# Substitutions in a nanobody directed at nucleoid-associated protein IPK74_07910

The target was the bacterial nucleoid-associated protein IPK74_07910.

Target sequence: MPDIDLAELMRQAQQMQETMTMLQRALEQVTVEGSSGAGMVKVKATGGQRIVGIEIDPAALQEDRDMVQDLIVAAVNNALDRAREVAQERMSSMMPPGMLPPGMIPGL

Starting nanobody, numbered sequentially along the chain: QVQLVESGGGLVRTGGSLRLSCAASGSIFGFYIFKWYRQAPGLQREWIATIYFMGFTQYASSVEGRFTGSRENEETVYLYLNNLEPEDTAVYYCEVKDLVTGETYWGQGTQVTVSS

All structures and binding outcomes reported here were computed, and none was measured.

## Valine in place of Thr57 and aspartate in place of Thr101

In the binder, Thr57 of CDR2 had no stable contact with the target, and Thr101 of CDR3 grazed target Arg90. With both substitutions introduced, binding was predicted to weaken greatly, and the starting design remained the incumbent. The mutant could not be placed reliably on the target, and such sparse original contacts did not explain the loss.

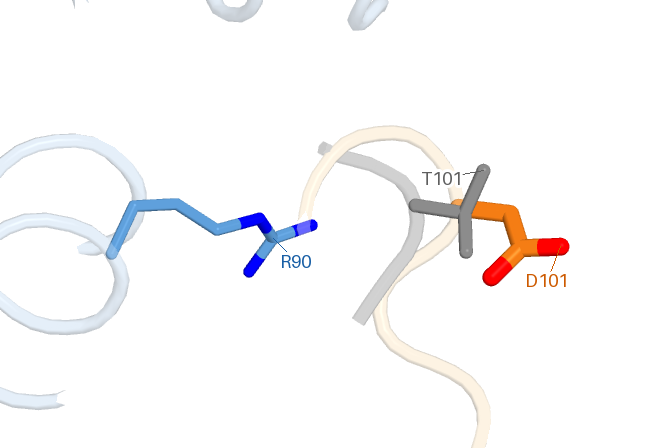
Aspartate in place of Thr101 near target Arg90, with the old side chain gray, the new one orange and target residues blue. These views use one predicted model apiece and draw its polar contacts as dashes; the discussion ignores those that don't recur across predictions.

## Asparagine in place of Tyr52

The binder's Tyr52, in CDR2, rested against target Met94, Met95 and Pro96. The model suggested that asparagine left affinity far lower than before, and it was not kept. No dependable binding mode emerged, probably because a short polar amide covered this nonpolar patch poorly.

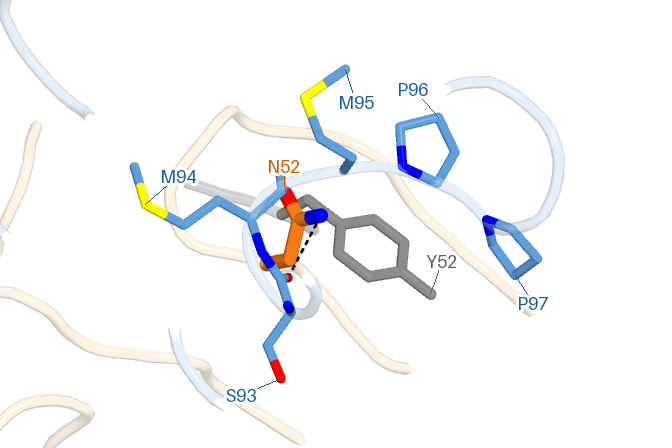
Asparagine in place of Tyr52, with target Ser93 to Pro97.

## Arginine in place of Tyr52 and glutamine in place of Leu99

While binder Tyr52 covered the methionine and proline patch, Leu99 in CDR3 lay against target Leu23 and Met94 and made a backbone hydrogen bond to target Arg90. The predicted effect of the pair was strongly negative, so the incumbent stood. The mutant's placement was uncertain. Both substitutions put polar groups at hydrophobic contacts, and either could have been responsible.

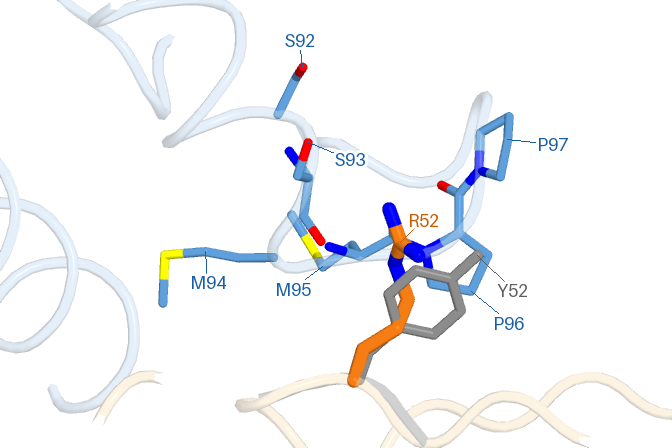
Arginine in place of Tyr52, overlaid on the earlier pose, with target Ser92 to Pro97.

## Glutamate in place of Tyr52

This mutant exchanged the binder ring lying on target Met94, Met95 and Pro96 for an acidic side chain. The modelled interaction was severely undermined, and the substitution was discarded. No credible complex was obtained. A carboxylate is costly to strip of water, and these target side chains presumably offered nothing in compensation.

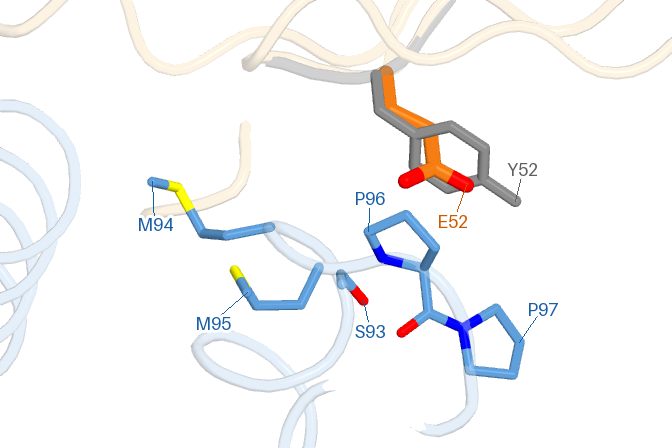
Glutamate in place of Tyr52, with target Ser93 to Pro97.

## Proline in place of Phe29

The binder's Phe29, in CDR1, leaned on Ala26 and Gln29 in a target helix. With proline there, the binder was expected to hold the target more loosely than the incumbent, which was retained. Proline made no lasting contact. Besides removing the ring's packing, it may have constrained the loop backbone unfavorably.

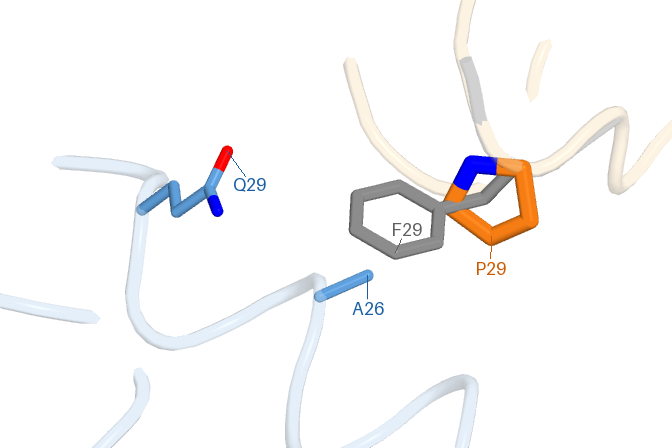
Proline in place of Phe29, with target Ala26 and Gln29.

## Tyrosine in place of Phe31 and arginine in place of Tyr52

Binder Phe31, in CDR1, contacted target Thr19, Met22 and Leu23, while Tyr52 met target Met94 to Pro96. The computed verdict was highly unfavorable, and neither substitution was kept. The model found no convincing arrangement. Charge at position 52 was a plausible cause, leaving the effect of the added hydroxyl at position 31 unknown.

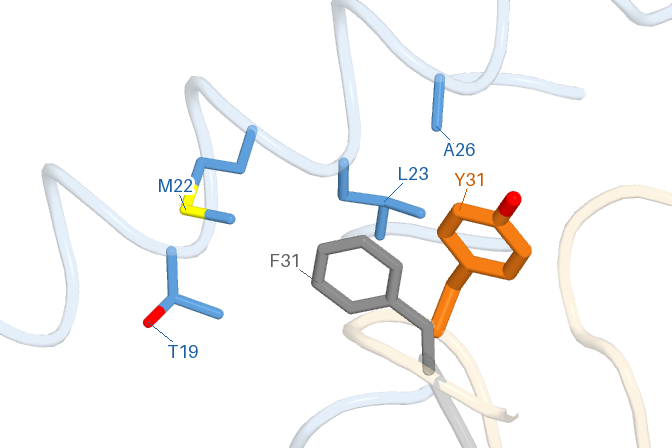
Tyrosine in place of Phe31, overlaid on the earlier pose, with target Thr19, Met22, Leu23 and Ala26.

## Asparagine in place of Phe29 and phenylalanine in place of Leu99

Binder Phe29 had touched target Ala26 and Gln29, and Leu99 had sat against target Leu23 and Met94. With both replaced, binding was predicted to stay about the same, and the incumbent was unchanged.

The asparagine only brushed target Gln29. The new phenylalanine kept the backbone bond to target Arg90 and packed across target Leu23, Ala26, Leu27, Arg90, Met91 and Met94. Broader packing in CDR3 may have offset the loss in CDR1, although neither substitution was tested alone.

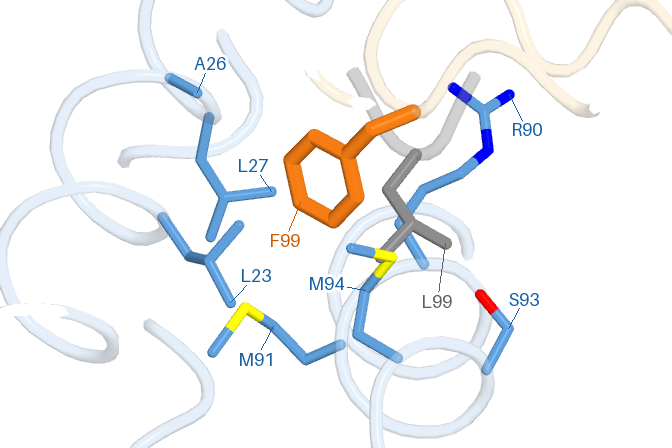
Phenylalanine in place of Leu99, with target residues including Leu23, Leu27, Arg90, Met91 and Met94.

## Methionine in place of Gln58

The binder's Gln58, in CDR2, lay against Pro96 in a target loop. The model suggested that methionine left affinity higher than before, and this mutant became the incumbent.

Methionine preserved the proline contact. In addition, binder Ile33 reached target Met94, and binder Phe53 formed a backbone-to-backbone hydrogen bond with that residue. A flexible nonpolar chain probably suited the proline ring better than an amide and helped neighboring residues settle.

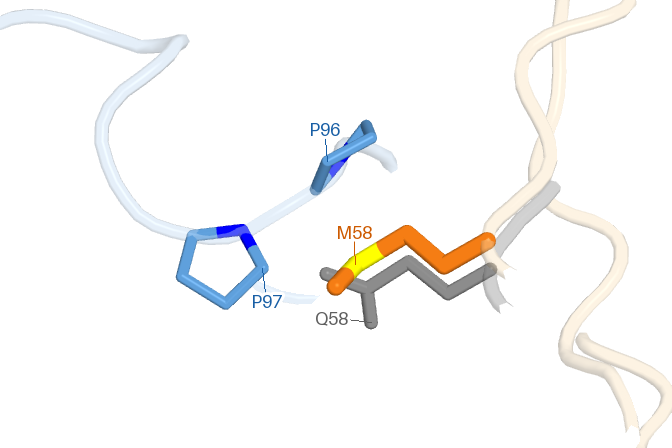
Methionine in place of Gln58, with target Pro96 and Pro97.

## Asparagine in place of Tyr52 and tryptophan in place of Leu99

In the new incumbent, Tyr52 still covered target Met94 to Pro96, and Leu99 touched target Leu23, Ser93 and Met94. The predicted effect of the substitutions was negative, and they were set aside.

The asparagine had no persistent contact, whereas tryptophan packed broadly between the target's helices and hydrogen-bonded to target Ser93 and the Arg90 backbone. The binder shifted, bringing its Trp47 onto target Pro96 and Pro97 but drawing its Phe31 off target Met22 and Leu23. Tryptophan may have partly compensated for the asparagine, although Met58 was now present too.

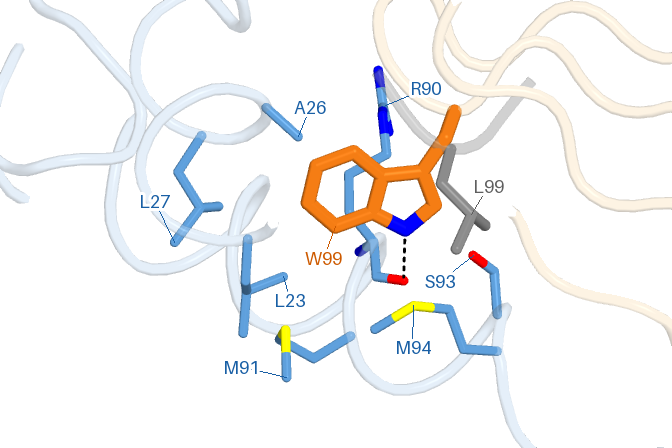
Tryptophan in place of Leu99, with target residues including Leu23, Leu27, Arg90, Ser93 and Met94.

## Leucine in place of Ile33

The binder's Ile33, in CDR1, packed against target Met94. Leucine undermined the modelled interaction and was not retained. It merely skimmed target Ser93, while binder Phe53 lost its backbone bond to target Met94 and binder Lys97 approached the like charge of target Arg90. Since the two side chains are isomers, branching close to the backbone seemed to matter more than size.

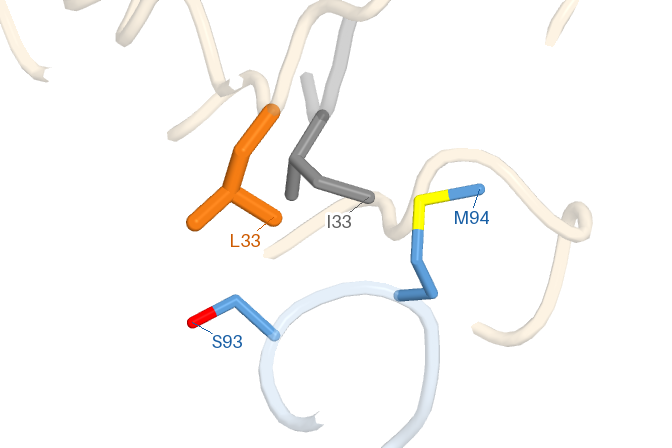
Leucine in place of Ile33, with target Ser93 and Met94.

## Phenylalanine in place of Gly102

Binder Gly102, in CDR3, had only a glancing contact with target Arg90. With phenylalanine, the binder was expected to hold on far more loosely than the incumbent, so glycine stayed. The ring packed on target Glu89 and Arg90, but binder Lys97 lost its salt bridge to Glu89 and binder Ile33 left target Met94. The added bulk probably displaced more valuable interactions than it supplied.

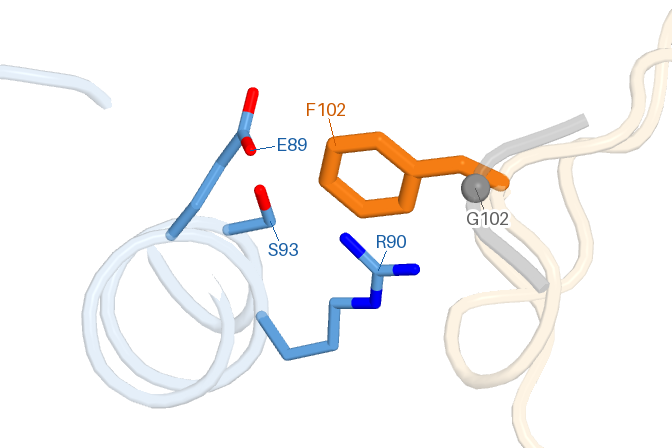
Phenylalanine in place of Gly102, with target Glu89, Arg90 and Ser93.

## Tyrosine in place of Phe29 and aspartate in place of Leu99

Binder Phe29 rested on target Ala26, and Leu99 on target Leu23, Ser93 and Met94. The computed verdict was strongly unfavorable, and the incumbent remained. No trustworthy pose was found. A charge in leucine's largely hydrophobic site was the likelier cause, although the tyrosine could not be excluded.

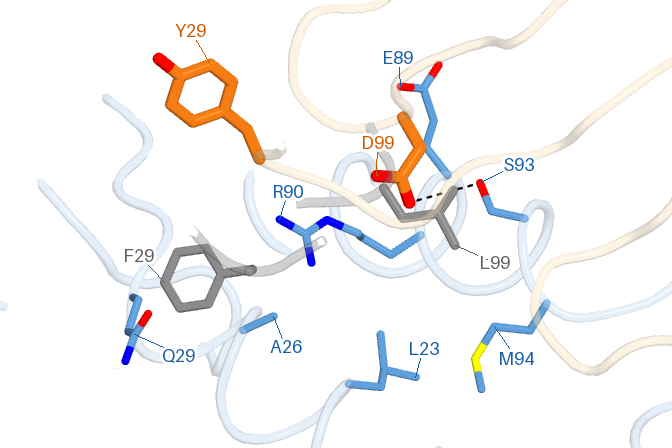
Aspartate in place of Leu99 and tyrosine in place of Phe29, with target residues including Leu23, Ala26, Arg90 and Met94.

## Leucine in place of Tyr52 and arginine in place of Lys97

Binder Tyr52 lay on target Met94 to Pro96, and Lys97, in CDR3, formed a salt bridge with target Glu89. With both substitutions introduced, binding was predicted to improve, and they joined Met58 in a new incumbent.

The binder moved, and leucine packed on target Thr19 and Met94. Arginine kept the salt bridge and hydrogen-bonded to target Ser93, despite lying near target Arg90. The binder's framework Trp47 met target Pro96 and its Lys35 bonded to the target Ser93 backbone, while its Phe53 left target Met94. Leucine plausibly preserved nonpolar packing and arginine added polar anchoring, but their contributions could not be separated.

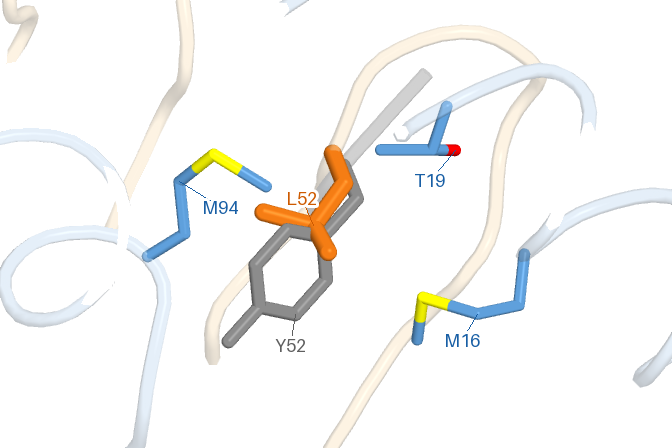
Leucine in place of Tyr52, with the old binder overlaid on the new pose, beside target Met16, Thr19 and Met94.

## Tyrosine in place of Phe53

The binder's Phe53, in CDR2, now packed on target Met22. The model suggested that tyrosine left affinity lower than before, and it was dropped. The residue kept that contact and gained a backbone hydrogen bond to target Thr19, but binder Arg97 lost its bond to target Ser93 and binder Leu99 left target Met94. Accommodating the hydroxyl may have loosened CDR3's hold.

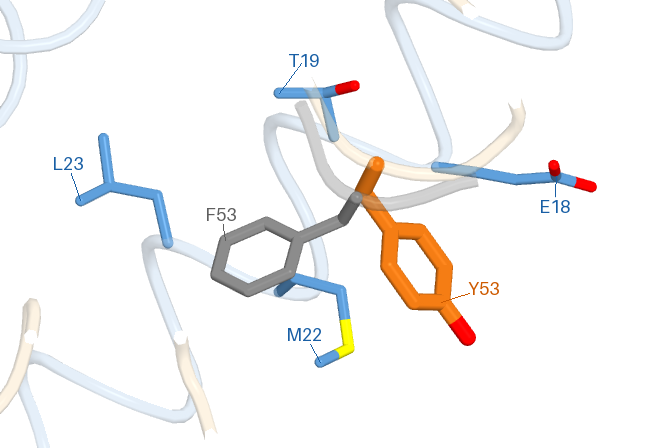
Tyrosine in place of Phe53, with target Glu18, Thr19, Met22 and Leu23.

## Phenylalanine in place of Leu52 and leucine in place of Phe53

Binder Leu52 touched target Thr19 and Met94, and Phe53 touched target Met22. The predicted effect of swapping them was sharply negative, and the incumbent was kept. Each position retained its partners, so the contacts did not explain the result. Hydrophobic character alone was apparently insufficient.

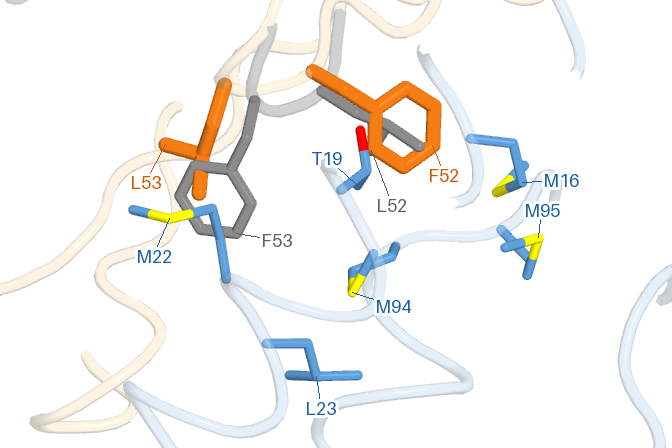
Phenylalanine in place of Leu52 and leucine in place of Phe53, with target residues including Thr19, Met22 and Met94.

## Threonine in place of Ile33

Binder Ile33 still lay against target Met94. The modelled interaction was essentially undisturbed by threonine, which was not carried forward. It maintained the contact, and binder Tyr37 reached target Pro97. Threonine shares isoleucine's beta-branching, which leucine lacks, supporting the inference that shape mattered here.

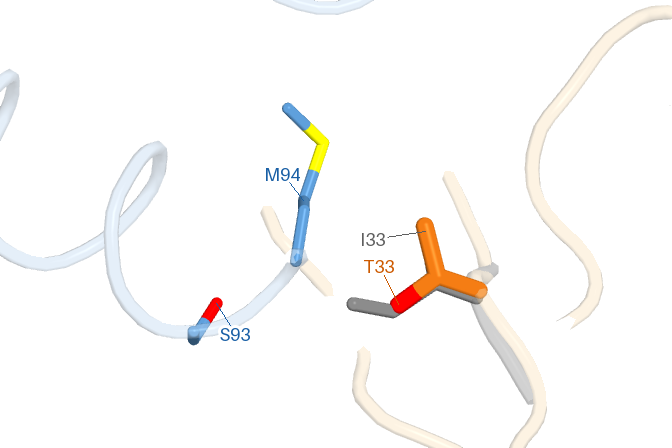
Threonine in place of Ile33, with target Ser93 and Met94.

## Lysine in place of Leu52 and glutamine in place of Phe53

Together, binder Leu52 and Phe53 covered target Thr19, Met22 and Met94. After both substitutions, the binder was expected to hold on much more loosely than the incumbent, which stayed. The complex could not be modelled with confidence. A charge and an amide probably matched this methionine-rich surface poorly.

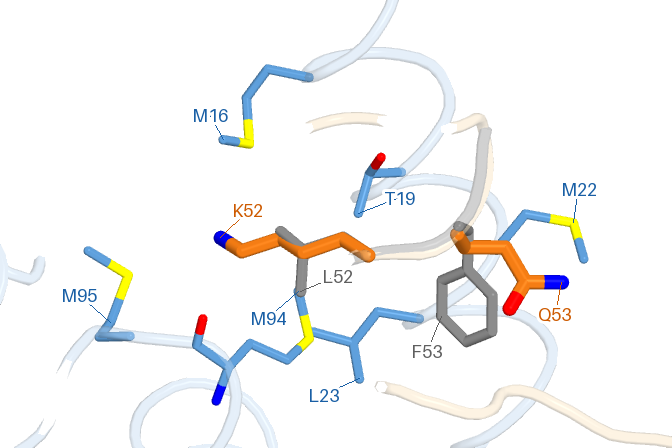
Lysine in place of Leu52 and glutamine in place of Phe53, overlaid on the earlier pose, with target residues including Thr19, Met22 and Met94.

## Tyrosine in place of Gly55 and tryptophan in place of Val100

Binder Gly55, in CDR2, lightly touched target Gln15, and Val100, in CDR3, packed on target Ala26 and Gln29. The computed verdict was very unfavorable, and both substitutions were rejected. No reliable pose remained. Either ring may have crowded the target helix, or CDR2 may have needed glycine's flexibility.

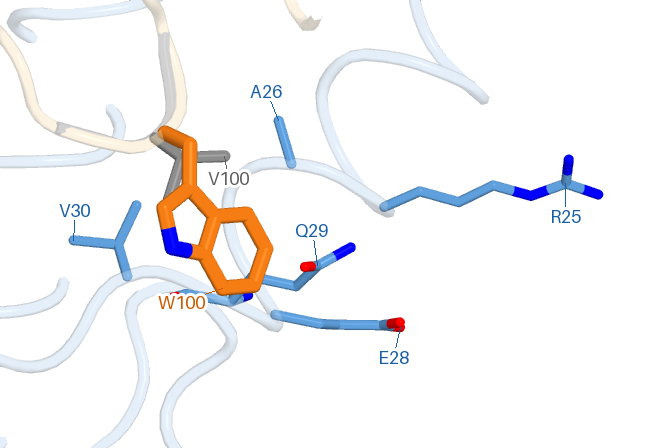
Tryptophan in place of Val100, overlaid on the earlier pose, with target Arg25, Ala26, Glu28, Gln29 and Val30.

## The final design and the preferences of the target

The best design carried leucine in place of Tyr52, methionine in place of Gln58 and arginine in place of Lys97. It was predicted to bind far better than the starting nanobody, with moderate confidence in the modelled interface.

Final sequence: QVQLVESGGGLVRTGGSLRLSCAASGSIFGFYIFKWYRQAPGLQREWIATILFMGFTMYASSVEGRFTGSRENEETVYLYLNNLEPEDTAVYYCEVRDLVTGETYWGQGTQVTVSS

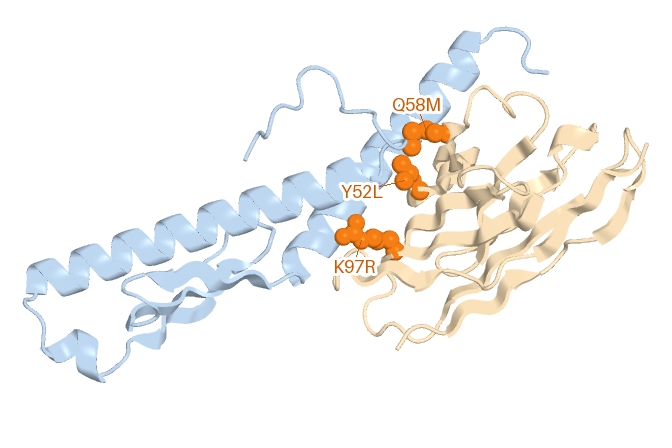
The whole final complex, with the target pale blue, the binder pale orange and the side chains that differ from the start as orange spheres.

The predictions favored mainly nonpolar coverage of the target's helices and adjoining proline loop. Binder Ile33, Leu52 and Leu99 converged on target Met94, binder Phe31 and Phe53 covered target Met22, and binder Trp47 and Met58 met target Pro96. Position 33 appeared to need a beta-branched side chain, position 52 a suitably shaped hydrophobic one, and position 53 phenylalanine. Methionine was preferred to glutamine at position 58, and position 99 seemed to have room for an aromatic ring. Polar anchoring came from a basic residue at position 97 facing target Glu89, together with hydrogen bonds to target Ser93 and Arg90.

The predictions argued against charged or small polar residues at binder position 52, proline at 29, leucine at 33 and a bulky ring at 102. On the evidence of paired substitutions only, they also disfavored polar residues at 99 and the joint enlargement of 55 and 100. New contacts tended not to help when they came at the expense of packing on target Met94 or the salt bridge to target Glu89.